The site considered here, on the S-adenosylmethionine decarboxylase proenzyme from Bacteroidota, poses a problem of mixed chemistry. Its largely helical surface sets charged and polar side chains among aliphatic ones, so a binder must cover nonpolar patches while compensating the polar groups it takes out of water.

The target sequence is: MNELGLHILMEFNDCSLDILNDLESLEVAMNDAAAASKATIIKSVFHQFSPQGVTGVVVVAESHLAIHTWPEHGYAAVDFFTCNLKMDYKKAYDLLVERLNSKNHNFKSIKRGLIVSKSLENELSNS

The starting binder is a nanobody (VHH): DVQLQASGGGSVQAGGSLRLSCVASQNINIFFHMGWYRQVPGSQRERVALIYMLSGRPAGSVEGRFTISRDNAKNSIYLQMNNLKPEDSAVYYCRAFRRGSYWGQGTQVTVSS

Structure prediction before any mutation:
């Protein structure tokens, strides 16, 4: 099976609360994370919730990055989805650890678009 | 300690231009981003333009009338303001960010009709 893309799910805990509620700081951090991974940035959109929290997306030629923050929990979720399997998502992750001042963080990767070949599907169907 | 010195404000008639300057006391490449903000009395500061130090990419403008730029050799950022309108009258502040915000003293821009 060949995957069409890679989805990196990043968890940032114990972040600085003021950063997680600062739309401008998060917009710059996410744009810089995309740049650090060598992505080609097309545009970004960010929204500040009331009373707190930020959500945003950076659209890149290779797909997108997204963030959603919960300042009340000191937590941010970041999605890094790319169709370029050689993209340096670890540089984006390391940059975000620094920019969010996260003291407890991890990520996992998920292969997306797993395509089963037609020949193999026919063999499995006939068994 | 980081200090930012904003200058270039003044009075101008509508349709005119001004160029604001912000000189940092340290190498501006140490910051994650820098930007220009403006404030009228009784209102919150609003973002005018940003520049991303990692990529050098500028972002934001007032309907395409304002352009942010930098000069690394002079530790400076600039705001070119064209086709000014009375509603652009405000105190303009430069801001630098690295693990915290550093604000310059404001420079007054006054646009008369």

Residues are numbered sequentially along each chain, not by an antibody scheme. All structures and binding effects are computed, not measured. Each step makes one or more replacements in the working design, the best found so far.

## Step 1: F32N and Y52T

Introduced into the starting design, F32N and Y52T produce a predicted loss in binding. Binder F32 in CDR1 lies against target R99, and Y52 in CDR2 against target V28 and N31. The smaller polar side chains may give up useful packing, but the variant has no reliable bound structure to confirm this. Neither is kept.

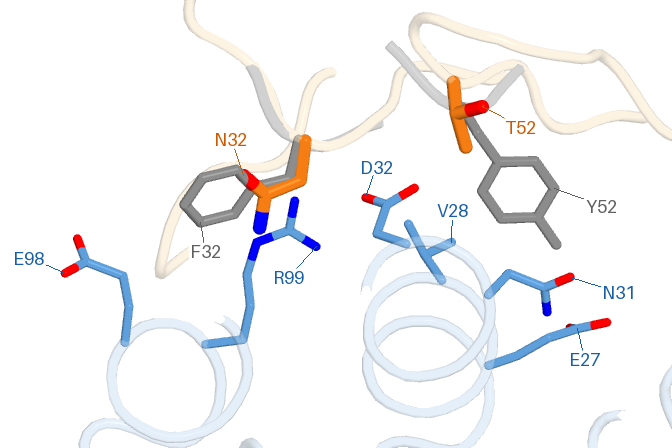
F32N and Y52T are overlaid on the earlier pose near target V28, N31 and R99, with old side chains gray, new ones orange and target residues blue. Each close-up shows one of several predicted models, with close polar atoms joined by dashes; a bond that most other predictions lack is treated as absent in the text.

## Step 2: L54Y

For the L54Y variant, binding is predicted to improve. The leucine in CDR2 meets only target D32, whereas tyrosine also reaches A35, A36 and L95. The larger ring probably helps by covering this nonpolar patch on the helices. L54Y enters the working design.

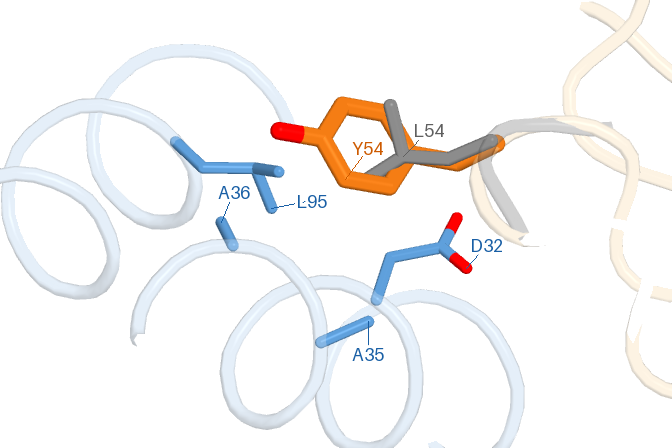
L54Y is shown with target D32, A35, A36 and L95.

## Step 3: H33I and R57K

With H33I and R57K, the design is expected to be a far weaker binder. Binder H33 rests on target E24 and V28, while R57 hydrogen-bonds to target N31 and touches I41. Isoleucine removes a flat polar ring, and lysine keeps the charge without arginine's broad hydrogen-bonding group. The variant cannot be placed reliably, either replacement could be responsible, and both are dropped.

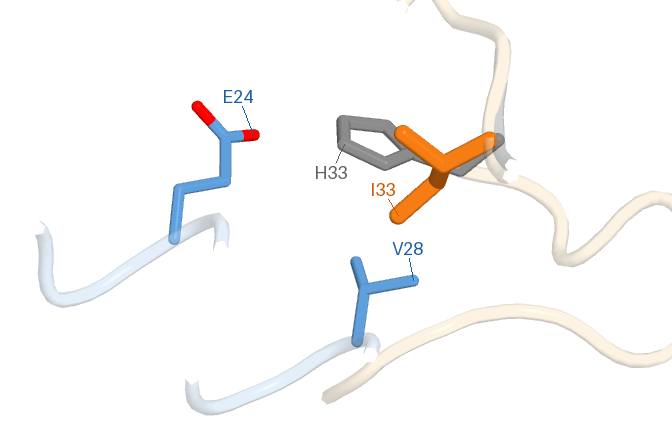
H33I is overlaid on the earlier pose beside target E24 and V28.

## Step 4: L50Y

Introduced into the working design, L50Y produces a large loss in computed binding. Binder L50 in CDR2 only grazes target E24 and V28, and the variant yields no dependable complex. There may be too little room here for a ring tipped with a hydroxyl. Leucine stays.

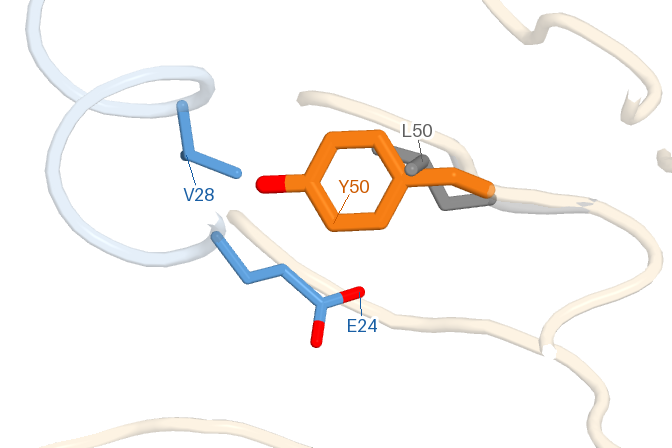
L50Y is overlaid on the earlier pose beside target E24 and V28.

## Step 5: F32D and R99Y

The variant carrying F32D and R99Y is predicted to bind about as well as the working design. The new aspartate forms a salt bridge with target R99 but sits near the like charge of target E98. In CDR3, tyrosine keeps the arginine's hydrogen bond to the target E98 backbone, adds one to its side chain and meets target N101. Repulsion and shifts elsewhere, including a lost salt bridge from binder R47 to target E27, may cancel the gains. The pair is not adopted.

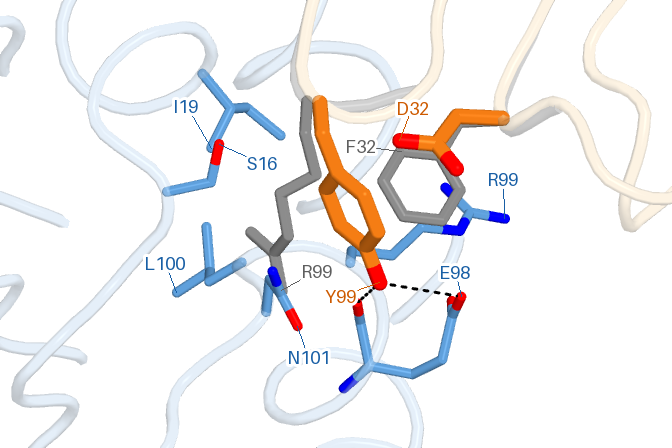
F32D and R99Y appear with target E98, R99 and N101, with the old binder overlaid on the new pose.

## Step 6: Y52H and R57K

Y52H with R57K makes a much weaker predicted binder. Both original residues contact target N31, the tyrosine also covering target V28 and the arginine I41. Shortening both may undermine that patch, although the variant's placement is too uncertain to tell. R57K is shared with step 3 but has not been tested alone. Both replacements are discarded.

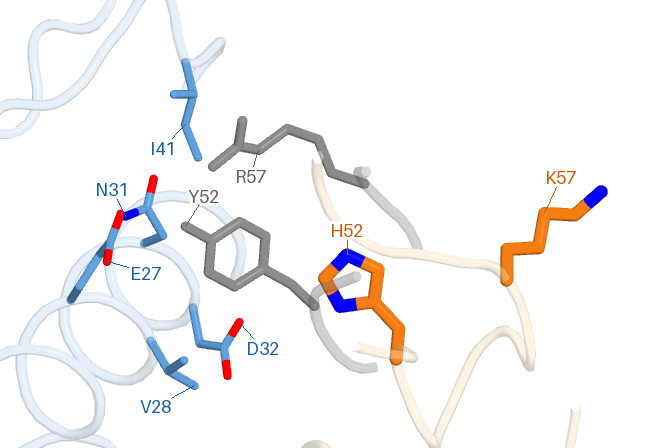
Y52H and R57K are shown with target V28, N31 and I41.

## Step 7: F97N and R99H

Together, F97N and R99H produce a gain in predicted binding. Binder F97 lies against target S25, which asparagine scarcely reaches. Histidine gives up the arginine's hydrogen bond to the target E98 backbone and only brushes target I19 and R99. These lighter contacts do not explain the gain. Both CDR3 replacements are carried forward.

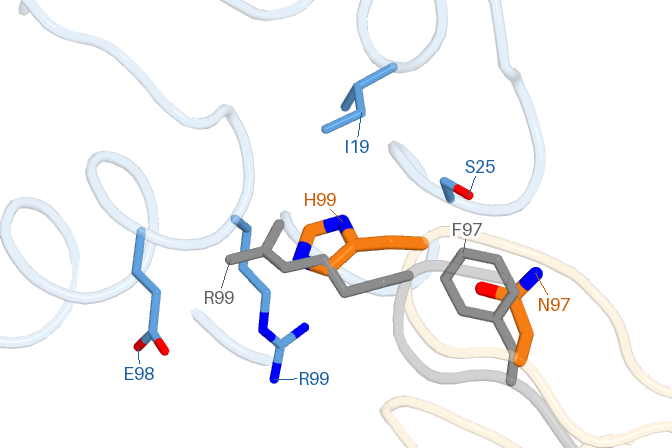
F97N and R99H are shown with target I19, S25, E98 and R99.

## Step 8: R57K and R95W

For the R57K and R95W variant, modelled binding is far worse. Binder R57 hydrogen-bonds to target N31, and R95 in CDR3 forms a salt bridge with target E24. No credible complex emerges for the variant. Tryptophan's bulk, the lost charge or the lysine could each contribute, and both arginines remain.

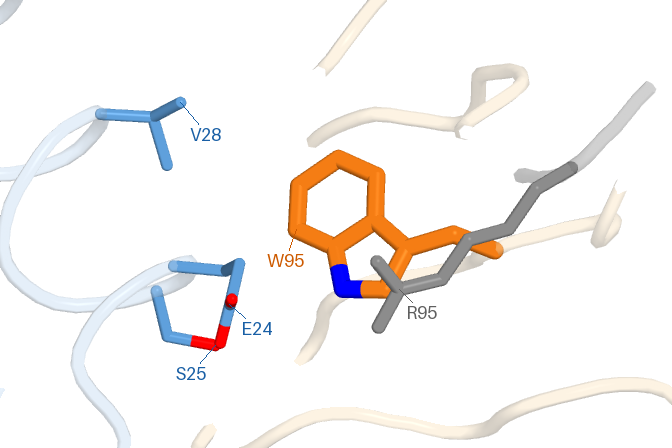
R95W is shown with target E24, S25 and V28.

## Step 9: Y52S and S55R

With Y52S and S55R, the design is predicted to be a stronger binder. Serine at 52 trades the ring's packing against target V28 and N31 for a hydrogen bond to target D32. Binder S55 hardly meets the target, but arginine there hydrogen-bonds to target N31 and lies against I41, contacts that binder R57 now loses. The smaller residue may make room for the longer one, though their contributions cannot be separated. Both join the working design.

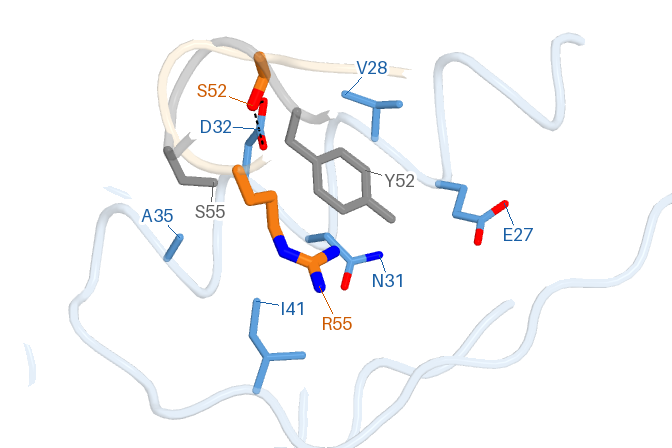
Y52S and S55R are shown with target V28, N31, D32 and I41.

## Step 10: H33F and P58Y

Introducing H33F and P58Y produces essentially no net change in predicted binding. Phenylalanine preserves the histidine's contacts with target S25 and V28 but cannot make its hydrogen bond to target E24, suggesting that the ring matters more than the bond. Binder position 58 has no lasting target contact with either side chain. The working design is unchanged.

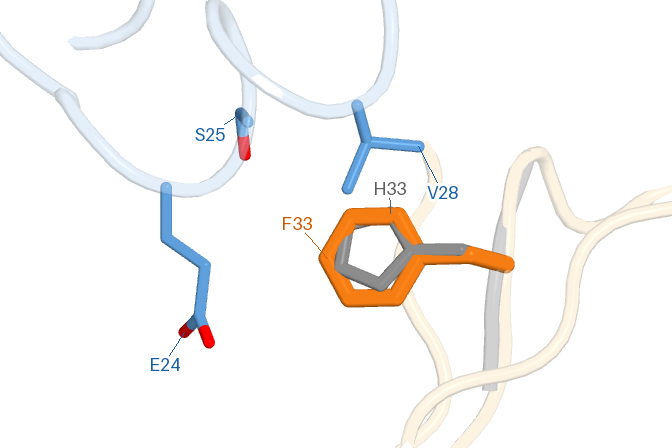
H33F is shown with target E24, S25 and V28.

## Step 11: N29S and H33F

For the N29S and H33F variant, computed binding is about the same. Binder position 29 in CDR1 makes no consistent contact before or after. Phenylalanine again covers target S25 and V28 without bonding to E24, supporting the inference that either ring serves. Neither replacement is retained.

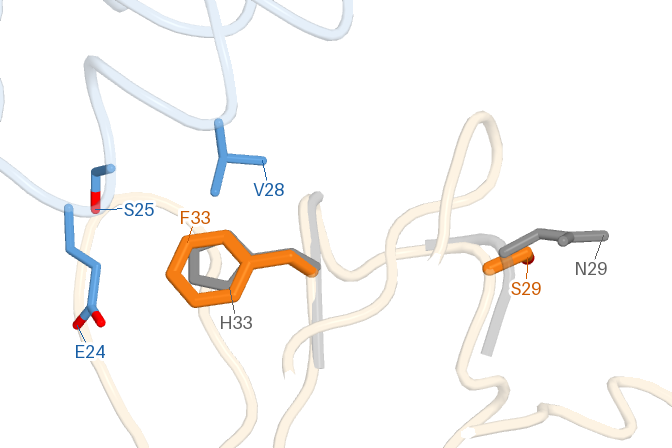
N29S and H33F are shown with target E24, S25 and V28.

## Step 12: F32Y and P58Y

F32Y with P58Y gives a far weaker predicted binder. Tyrosine at 32 lies against target E98 and R99 just as phenylalanine does, and position 58 still makes no steady contact. Binder H33 loses its hydrogen bond to target E24, but that loss is tolerated in steps 10 and 11, so the contacts leave the result unexplained. Step 10, which includes P58Y, shifts suspicion toward F32Y without isolating it. Both are rejected.

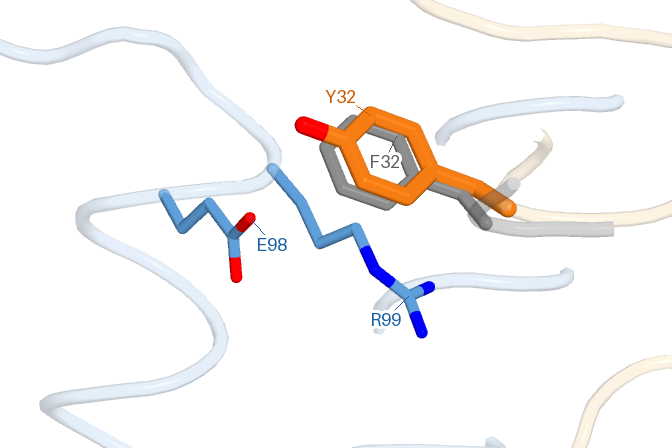
F32Y is shown with target E98 and R99.

## Step 13: Y54W and R57L

In the working design, Y54W and R57L produce a loss in modelled binding. Tryptophan covers the same four target residues as tyrosine, and leucine gives up only a faint contact with target N31. Binder R55 gains a salt bridge to target D32, but binder H33, Y37 and R47 all lose polar bonds to target E24. The larger ring may shift the binder at the expense of that network. The pair is set aside.

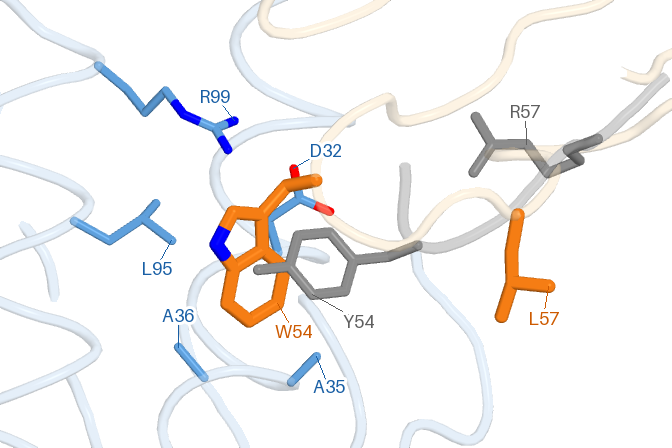
Y54W and R57L appear with target D32, A35, A36 and L95, with the old binder overlaid on the new pose.

## Step 14: R95S

The R95S variant is predicted to bind much as the working design does. Serine loses the salt bridge to target E24, and the hydrogen bond from binder H33 to that glutamate also disappears. Framework residues Y37 and R47 still engage it, which may make the arginine dispensable. R95S is not carried forward.

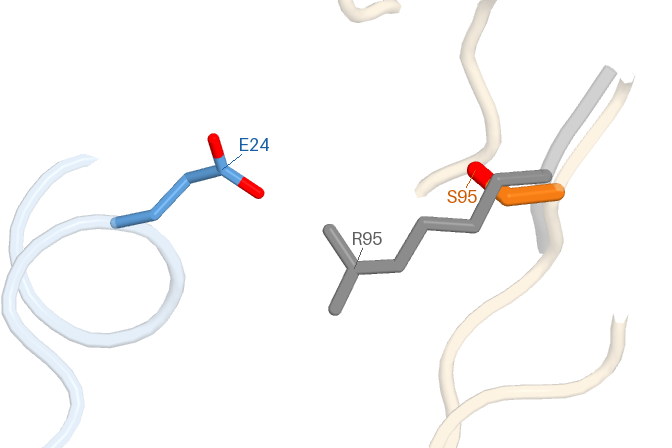
R95S is shown with target E24.

## Step 15: L50I and R57E

With L50I and R57E, the design is expected to be a roughly equal binder. Leucine now rests against target E24, whereas isoleucine only skims E24 and V28. Glutamate loses the arginine's marginal contact with target N31. The charge reversal is plausibly tolerated because binder R55 has taken over that patch. The working design stands.

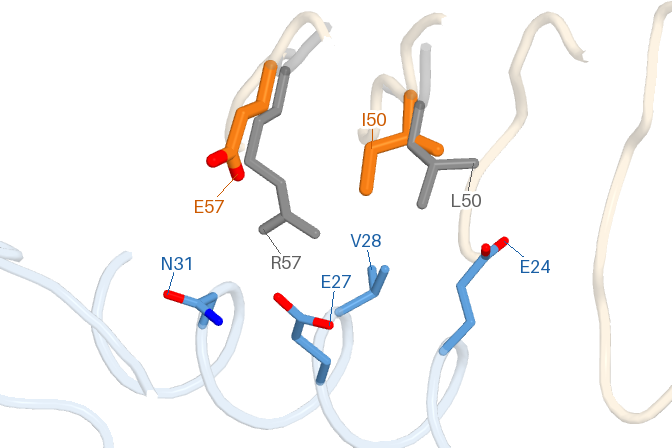
L50I and R57E are shown with target E24, E27, V28 and N31.

## Step 16: L50F and Y54T

Introduced together, L50F and Y54T lower predicted binding. Phenylalanine meets target E24 as leucine does, but binder H33 and Y37 lose their hydrogen bonds to it. Threonine hydrogen-bonds to target D32 while leaving A35, A36 and L95 uncovered. That lost nonpolar coverage is a likely cost, although added bulk at 50 may contribute. Neither is kept.

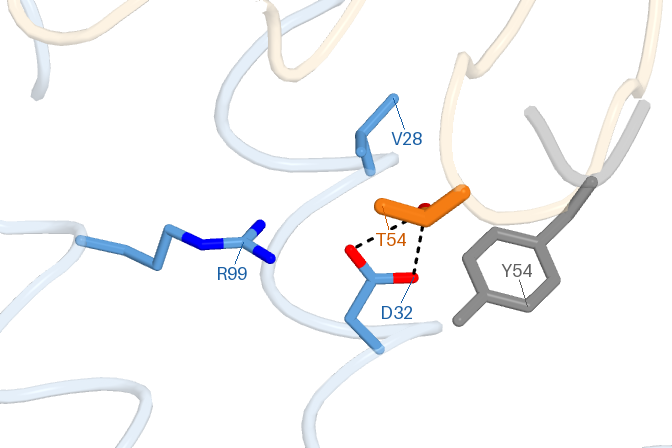
Y54T appears with target V28, D32 and R99, with the old binder overlaid on the new pose.

## Step 17: F32E and H33F

For the F32E and H33F variant, binding is predicted to be worse. Glutamate keeps contact with target R99 but loses the ring's packing against target E98, and binder R98 loses its salt bridge to the same residue. Phenylalanine at 33 makes the contacts seen in its earlier, neutral pairings, so an acid near target E98 is the likelier cause. The aspartate tolerated in step 5 suggests that any such penalty depends on context. Both replacements are dropped.

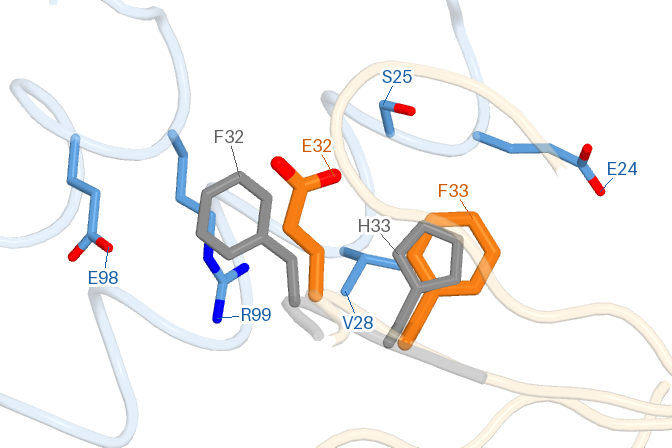
F32E and H33F are shown with target E24, S25, V28, E98 and R99.

## Step 18: H33Q and Y54I

H33Q with Y54I makes a far weaker computed binder. The pair removes one ring from target S25 and V28 and another from target D32, A35, A36 and L95. Losing both flat surfaces may be too costly, but no trustworthy complex is available to apportion the effect. Neither is adopted.

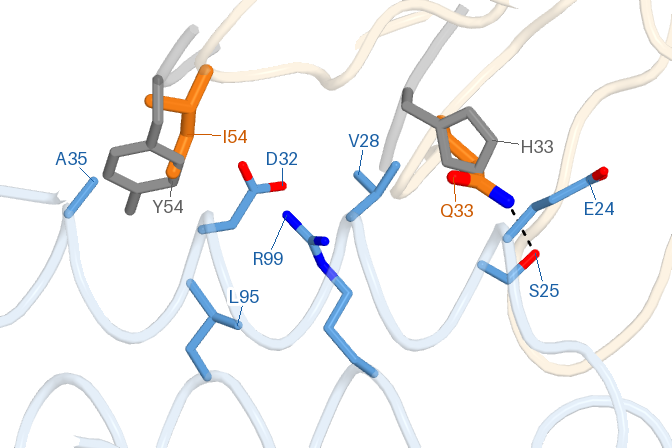
H33Q and Y54I are shown with target E24, S25, V28, D32, A35 and L95.

## The resulting design and the target's preferences

The best design is the one reached in step 9, carrying Y52S, L54Y, S55R, F97N and R99H. It is predicted to bind far better than the starting nanobody, and its interface is modelled with confidence.

Its sequence is: DVQLQASGGGSVQAGGSLRLSCVASQNINIFFHMGWYRQVPGSQRERVALISMYRGRPAGSVEGRFTISRDNAKNSIYLQMNNLKPEDSAVYYCRANRHGSYWGQGTQVTVSS

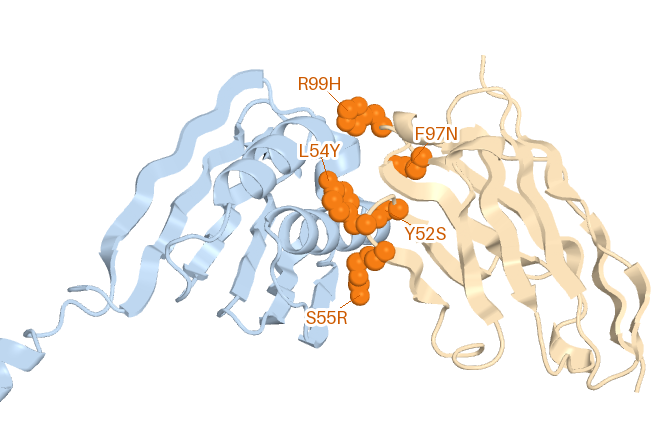
The final complex shows the target in pale blue and the binder in pale orange, with side chains that differ from the start as orange spheres.

The predictions favor tyrosine at binder position 54, spanning target D32, A35, A36 and L95, the only gain traced to a single replacement. Nearby, they favor a small hydrogen-bond donor at 52 for target D32, paired with arginine at 55 for target N31 and I41. In CDR1, phenylalanine at 32 suits target E98 and R99, and either histidine or phenylalanine at 33 suits target S25 and V28. In CDR3, N97 and H99 are favored as a pair, with the histidine bonding to the backbone of target E98 and R99 and binder R98 pairing with the E98 side chain.

Target E24 is held by binder H33, Y37, R47 and R95, of which the bonds from 33 and 95 appear dispensable. Binder position 57 also appears permissive once R55 is present. The predictions disfavor tyrosine at 50, where leucine or isoleucine serves. On the weaker evidence of paired replacements, they also discourage removing the ring at 33, exchanging Y54 for a larger or nonaromatic residue, placing tyrosine, asparagine or glutamate at 32, and placing tryptophan at 95.